# Designing a nanobody against a Desulfovibrionaceae transcriptional regulator

The target is a putative transcriptional regulator from Desulfovibrionaceae, or possibly one domain of it: MQSSIPTNLTHLSRQERLRIWMQRKGITFTALARELDVTPNAVSKLCHQSTMPTRRHAALLGLGVPVELLPTPCDLKTGPKPRVQQSQPE

The starting binder is a nanobody, numbered sequentially along its chain: QVQLVESGGGLVQPGGSLRLSCAASRSLSRVIRMGWYRQAPGKERESVASHTVLLGSDYADSVKGRFTISRDNAKNTVYLQMNSLKPEDTAVYYCTTVRADEVEPSWGQGTQVTVSS

The two are predicted to dock like this:
Amino acid sequence: MQSSIPTNLTHLSRQERLRIWMQRKGITFTALARELDVTPNAVSKLCHQSTMPTRRHAALLGLGVPVELLPTPCDLKTGPKPRVQQSQPE
Amino acid sequence: QVQLVESGGGLVQPGGSLRLSCAASRSLSRVIRMGWYRQAPGKERESVASHTVLLGSDYADSVKGRFTISRDNAKNTVYLQMNSLKPEDTAVYYCTTVRADEVEPSWGQGTQVTVSS
């Protein structure tokens, strides 16, 4: 189900404005994903939805993403699908 | 929890310099944002300087060109270099860090800076 605004009178969606902001700042989803310890696809998906978990929202704000470019924080449990932990060197 | 302890404050004349230090009890490697806030008597706490791992440093207009935030990962320490100090810089300065694996920022206890002739 697409969670877009029922009537869109703007030229650019929130997601399009996020991508433009990222391009201007030189930030990629890969870079955001590294800081959040998730995959780039997971961050992209989180940012396309209408809501995101409060912890992720707080981290993206901490990374400097403008609040108006992020989904609404919401802690509804939808199921545990954690990323597989990989071993890391010290 | 991360413990942050500020030091380096004191009394200094206008035009002088101070370097504030903020020792962290845990590695800074997971810190995604670090910052310095200040609070003068009777005023609200305000951001002075911040550094975000992906965006770099940002400063309040009132301190741009005079203050520099930095860090030394080997010492787990965040710094604020304050030059050309003015009486309006008088405040308690607080160090703060945001870690990727925690929801809430960590704060230090504060260090007093007094700029007076």

All structures and binding effects here come from computation, and none has been measured.

Design 1. Introducing Leu55Gly and Val103Leu into the binder decreases its predicted affinity for the target. In the parent sequence, Leu55 of CDR2 rests against the target's Trp21, Lys25, Ile27 and Gly64, while Val103 of CDR3 touches the target's Arg55. The variant has no reliable modelled pose. Glycine removes a greasy side chain and loosens the backbone, which could be costly, but its effect cannot be separated from that of the larger residue at 103.

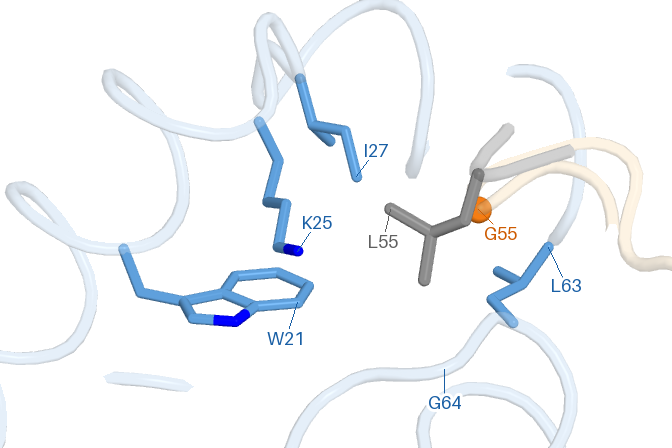
Leu55Gly laid onto the parent's pose near the target's Trp21, Lys25, Ile27 and Gly64, with the old side chain in gray, the new one in orange and target residues in blue. Here and below, any dashes link polar atoms that lie close in one sampled model; only those that persist from model to model count as bonds in the text.

Design 2. Leu55Phe appears to impair predicted binding. Phenylalanine is hydrophobic too, but it brings a broad, rigid ring to the spot where leucine meets the target's Trp21, Lys25, Ile27 and Gly64. The complex cannot be modelled with confidence, so a poor fit of shape is only an inference. Leu55 stays.

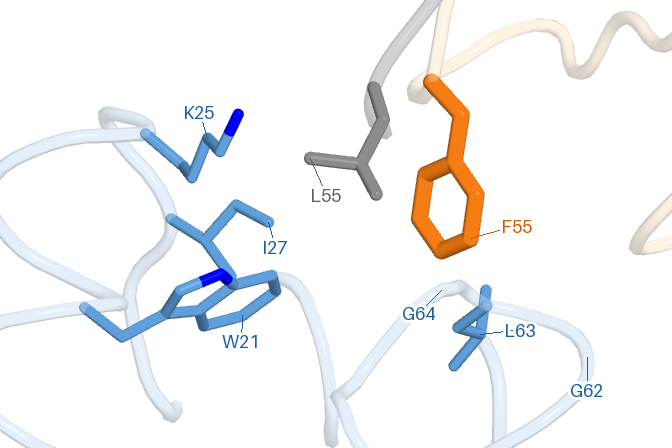
Leu55Phe laid onto the parent's pose, beside the target's Trp21, Lys25, Ile27 and Gly64.

Design 3. After Ile32Tyr, the binder is predicted to bind more loosely. Ile32 in CDR1 lies against Ala59, Gly62 and Leu63, a nonpolar stretch of target helix. The tyrosine variant finds no dependable pose, leaving no new contacts to explain the loss. All we learn is that this substitution, alone and in this parent sequence, is disfavored.

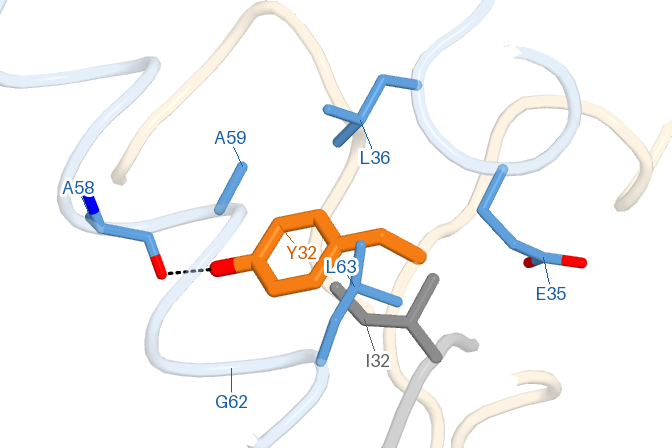
Ile32Tyr, with the target's Glu35, Leu36, Ala59, Gly62 and Leu63.

Design 4. The Thr52Tyr variant is expected to gain a great deal of affinity. The short threonine in CDR2 reaches only the target's Leu63, whereas tyrosine keeps that contact and extends to Gly64 in the adjoining loop. Glycine has no side chain, so its backbone is open for a flat ring to lie against, which may account for the gain. This design becomes the parent sequence.

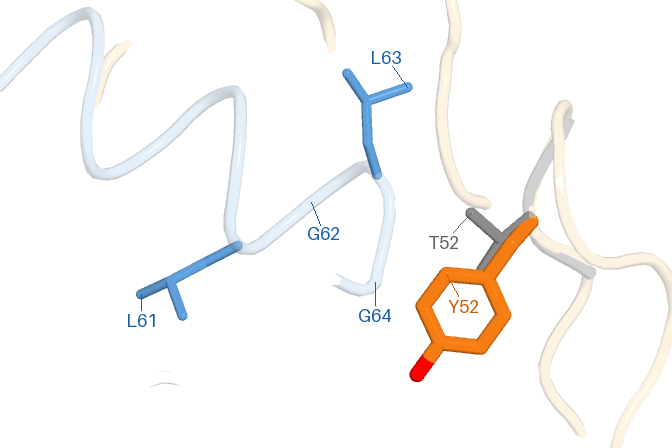
Thr52Tyr beside the target's Leu61, Gly62, Leu63 and Gly64.

Design 5. The CDR2 substitution Leu55Phe, now made alongside Tyr52, greatly weakens predicted binding. Leucine's fit against the target's Trp21, Lys25, Ile27 and Gly64 again gives way to an uncertain pose. With the same direction of effect in two backgrounds, this patch seems to prefer a branched aliphatic side chain to a ring.

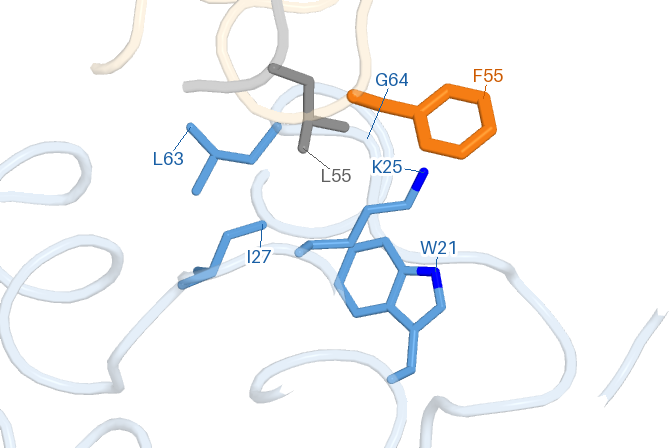
Leu55Phe, with the target's Trp21, Lys25, Ile27, Leu63 and Gly64.

Design 6. Introducing Ile32Leu and Ala100Glu into the binder lowers its computed affinity. The new leucine keeps the target's Ala59 and Leu63 but loses Gly62. In CDR3, Ala100 only grazes the target, while Glu100 leans on the target's Leu36, makes a backbone hydrogen bond to its Arg55, and forms salt bridges with Arg55 and Arg56. Meanwhile, the binder's Val103 lets go of that same Arg55. Exposed salt bridges often repay little of the cost of shedding water, so the lost packing may matter more, though neither substitution can be blamed alone.

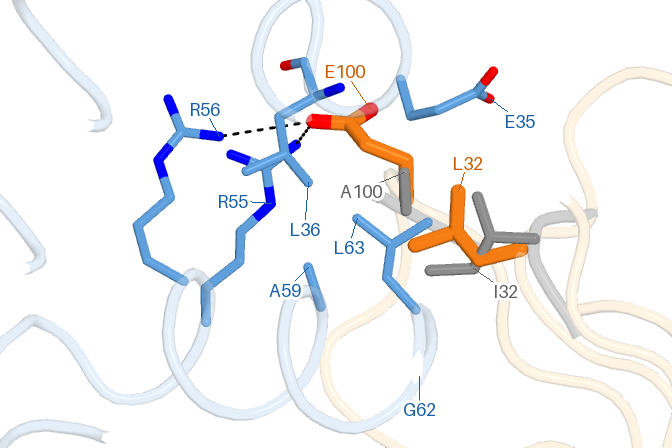
Ile32Leu and Ala100Glu, with the target's Leu36, Arg55, Arg56, Ala59, Gly62 and Leu63.

Design 7. Ile32Val appears to impair binding in the model. Valine is isoleucine shortened by one carbon, and it still meets the target's Gly62 and Leu63 but no longer reaches Ala59. Covering less of this nonpolar helix face is a plausible reason for the drop.

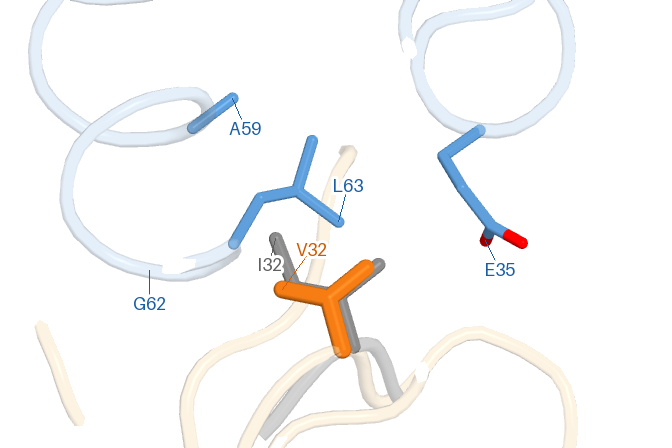
Ile32Val near the target's Glu35, Ala59, Gly62 and Leu63.

Design 8. After Ile32His, the binder likely binds more loosely, according to the prediction. Histidine keeps the target's Leu63 and adds contact with Glu35, including a hydrogen bond to its backbone, but gives up Ala59 and Gly62. Leucine, valine and histidine each abandon part of the Ala59 and Gly62 surface, suggesting that position 32 needs to cover both. The parent sequence keeps Ile32.

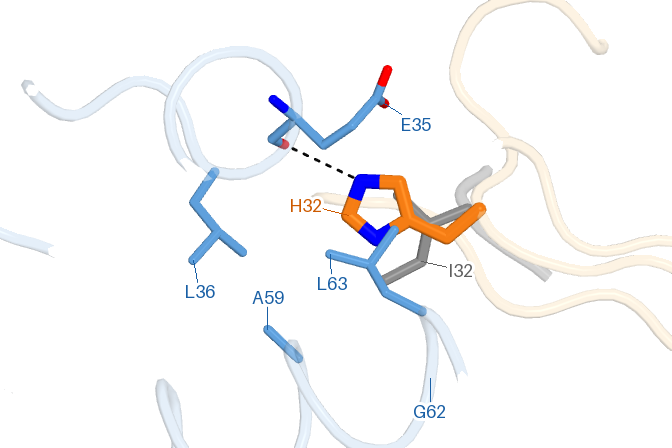
Ile32His, with the target's Glu35, Ala59, Gly62 and Leu63.

Design 9. The Tyr52Arg variant is predicted to lose much of its affinity. Arginine touches the target's Leu63 and Gly64 just as tyrosine does, and even adds a hydrogen bond to the backbone of Gly62, so the contacts alone do not explain the result. Perhaps a flexible, charged side chain pays too much to settle on an uncharged surface that suits a rigid ring.

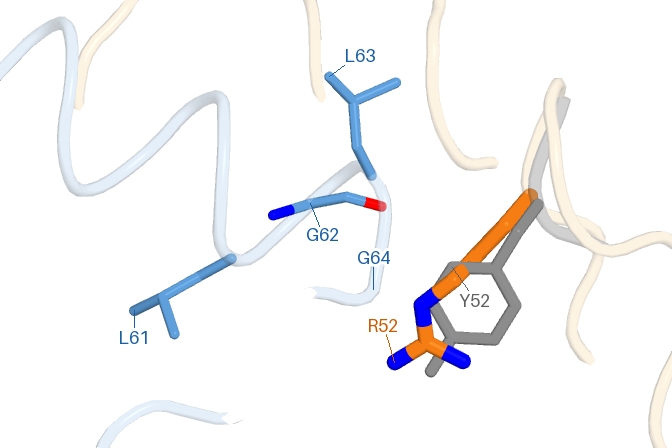
Tyr52Arg beside the target's Gly62, Leu63 and Gly64.

Design 10. The paired substitutions Leu54Gln in CDR2 and Ala100Glu in CDR3 sharply weaken modelled binding. The binder's Leu54 normally nestles among the target's Ile27, Ala31, Leu32, Glu35 and Leu63, while Ala100 only brushes Glu35, Leu36 and Ala59. No trustworthy pose emerges for the variant. A polar amide is probably a poor match for leucine's largely hydrophobic site, but Glu100 may contribute to the loss as well.

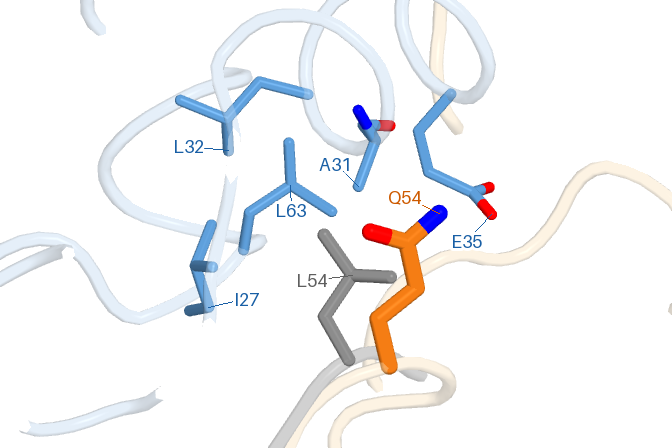
Leu54Gln laid onto the parent's pose, among the target's Ile27, Ala31, Leu32, Glu35 and Leu63.

Design 11. Introducing Ile32Tyr and Arg33Asn into the binder increases its predicted affinity. Tyr32 covers the target's Ala59, Gly62 and Leu63 as isoleucine does, and also reaches Glu35 and hydrogen bonds to its backbone. Where Arg33 simply rests on the target's Gly62, Asn33 hydrogen bonds to that residue's backbone. Elsewhere, the binder's Arg30 gains a salt bridge with the target's Asp37, Val103 picks up Ala58 and Ala59, and Leu54 slips off Leu63. Ile32Tyr alone is unfavorable in design 3, so context seems to matter: the smaller Asn33 may make room, Tyr52 may steady the pose, or Asn33 may supply the gain itself. Both substitutions pass into the new parent sequence.

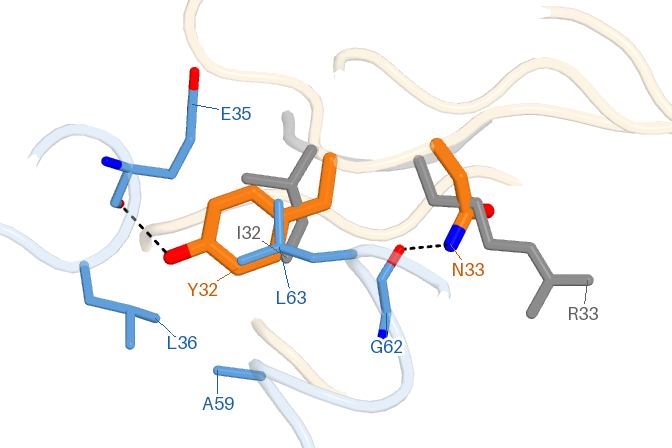
Ile32Tyr and Arg33Asn, with the target's Glu35, Ala59, Gly62 and Leu63.

Design 12. Leu54Ala together with Glu102Tyr appears to impair predicted binding severely. In this parent sequence, Leu54 sits against the target's Ala31, Leu32 and Glu35, while Glu102 in CDR3 has no consistent contact with the target. The variant's placement is uncertain. Trimming leucine to a methyl group would leave its site underfilled, making it the likelier cause, although the two changes are not tested apart.

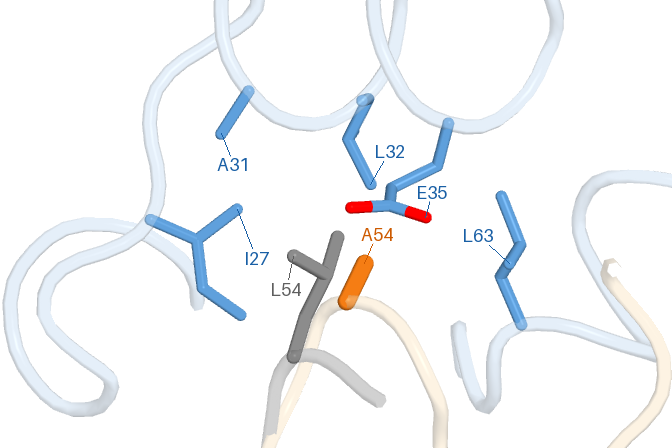
Leu54Ala among the target's Ile27, Ala31, Leu32, Glu35 and Leu63.

Design 13. After Tyr52Met, the binder is expected to bind far more loosely. Tyr52 by now spans the target's Gly62, Leu63 and Gly64, and with methionine the model cannot settle on a convincing complex. Methionine is nonpolar and fairly long, so those traits seem insufficient. Threonine, arginine and methionine all fall well short of tyrosine, pointing to its flat ring, or possibly its hydroxyl at that reach, as the useful feature.

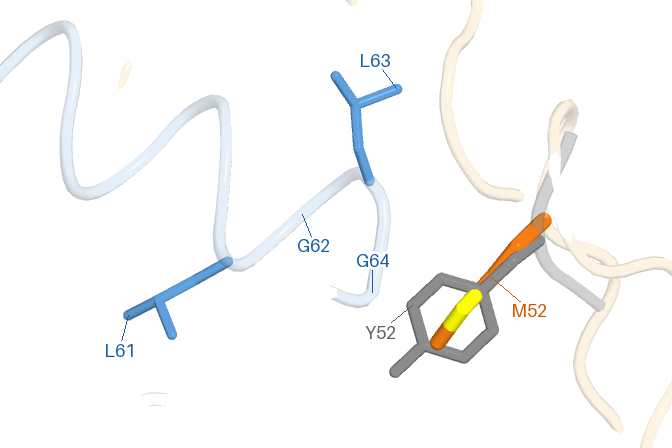
Tyr52Met near the target's Gly62, Leu63 and Gly64.

Design 14. The Tyr32Trp variant is predicted to keep about the same affinity as the parent sequence. Tryptophan retains contact with the target's Glu35, Ala59, Gly62 and Leu63, still makes a hydrogen bond to Glu35, and adds Leu36. The binder's Val53, however, loses touch with Glu35, so the changes may cancel. Either large aromatic seems acceptable in this background, and Tyr32 stays.

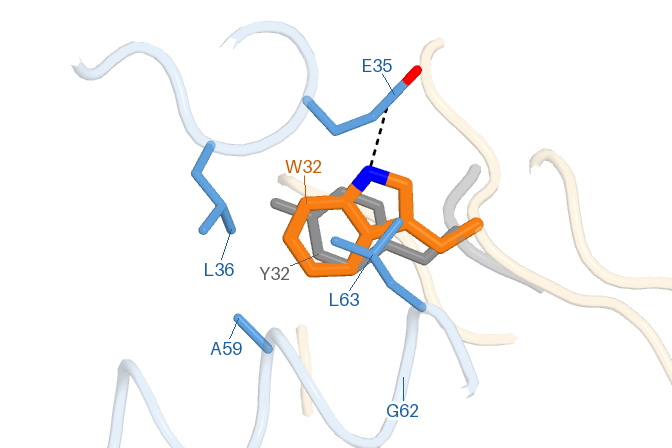
Tyr32Trp, with the target's Glu35, Leu36, Ala59, Gly62 and Leu63.

Design 15. The CDR1 substitution Asn33Tyr greatly weakens computed binding. It removes the compact amide that hydrogen bonds to the backbone of the target's Gly62, and the resulting pose is unreliable. With Tyr32 and Tyr52 already on that glycine, another ring may be too much to accommodate.

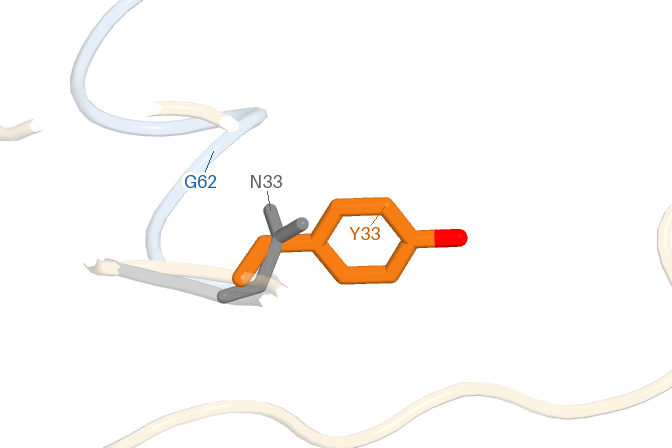
Asn33Tyr next to the target's Gly62.

Design 16. Introducing Leu54Tyr into the binder steeply decreases its predicted affinity. Leucine fits against the target's Ala31, Leu32 and Glu35, whereas the tyrosine variant cannot be placed with any assurance. This time position 54 changes alone, so the loss belongs to it. Together with the glutamine and alanine designs, this suggests a site that needs a medium-sized, nonpolar side chain.

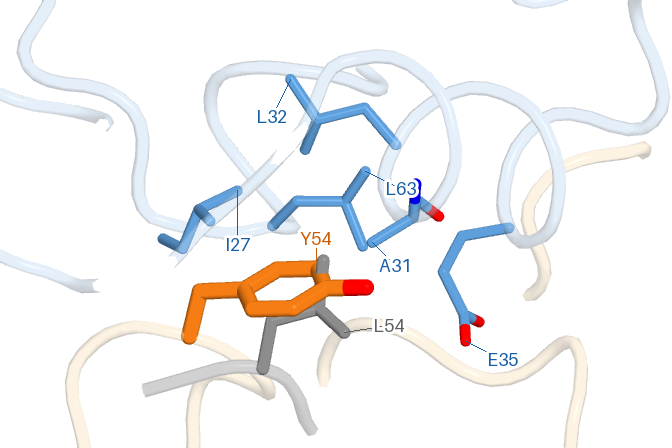
Leu54Tyr among the target's Ile27, Ala31, Leu32, Glu35 and Leu63.

Design 17. Val98Phe appears to improve predicted binding. Valine in CDR3 hardly reaches the target's Gly62, while phenylalanine lies across Ala58, Ala59 and Gly62, small residues that leave room for a ring on the helix. The binder's Tyr32 gains the target's Leu36, and Leu54 regains Leu63. In exchange, Arg30 loses its salt bridge to Asp37, Tyr32 its hydrogen bond to the Glu35 backbone, and Val103 its contact with Ala58. The added nonpolar contact seems to outweigh these losses, and Phe98 is kept.

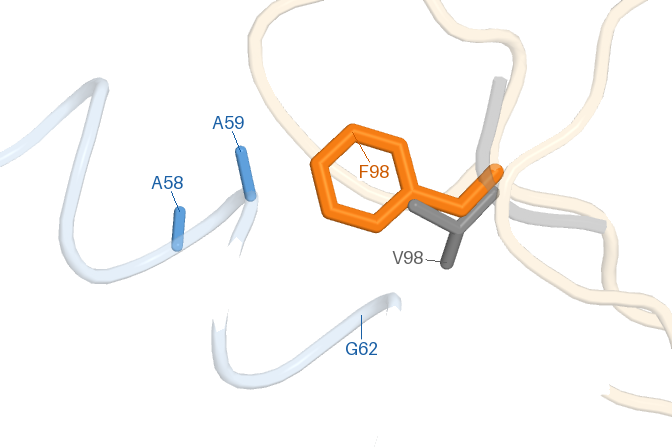
Val98Phe beside the target's Ala58, Ala59 and Gly62.

The best design overall is design 17, which carries Ile32Tyr, Arg33Asn, Thr52Tyr and Val98Phe. It has a confidently modelled interface and is predicted to bind far better than the starting nanobody.

Its sequence is: QVQLVESGGGLVQPGGSLRLSCAASRSLSRVYNMGWYRQAPGKERESVASHYVLLGSDYADSVKGRFTISRDNAKNTVYLQMNSLKPEDTAVYYCTTFRADEVEPSWGQGTQVTVSS

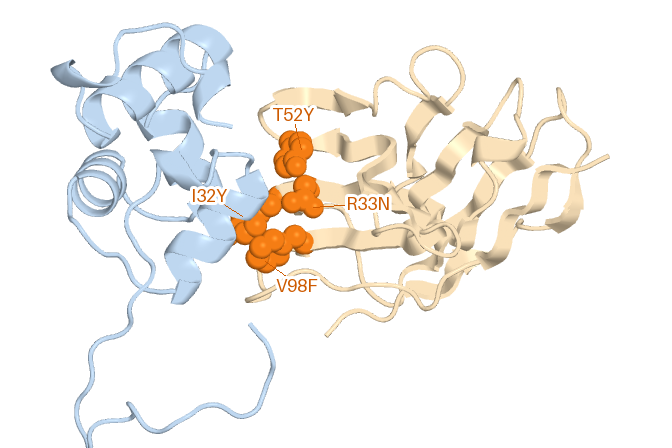
The final complex, with the target in pale blue, the binder in pale orange and the side chains that differ from the start as orange spheres.

So what does this target want from a binder? The predictions favor broad aromatic coverage of its alanine- and glycine-rich surface from Ala58 to Gly64. That means tyrosine at binder position 52 over Gly62, Leu63 and Gly64, and phenylalanine at 98 over Ala58, Ala59 and Gly62. At 32, tyrosine or tryptophan links this surface to the target's Glu35 and Leu36, though tyrosine is favored only in the company of Asn33 and Tyr52. Position 33 does best with the small asparagine, which hydrogen bonds to the Gly62 backbone.

The neighboring hydrophobic patch favors the original leucines: the binder's Leu54 among the target's Ile27, Ala31, Leu32, Glu35 and Leu63, and its Leu55 against Trp21, Lys25, Ile27 and Gly64. At the edges, the binder's Arg30 hydrogen bonds to the Glu35 backbone, Val53 touches Glu35, and Val103 touches the target's Arg55, although none of these is tested on its own.

The predictions argue against rings at binder positions 33, 54 and 55, flexible replacements for Tyr52, and residues at 32 that uncover the target's Ala59 or Gly62. Shrinking either leucine or making position 54 polar also looks unfavorable, though that evidence comes from paired substitutions. Above all, they discourage giving up close nonpolar contact for an extra hydrogen bond or salt bridge.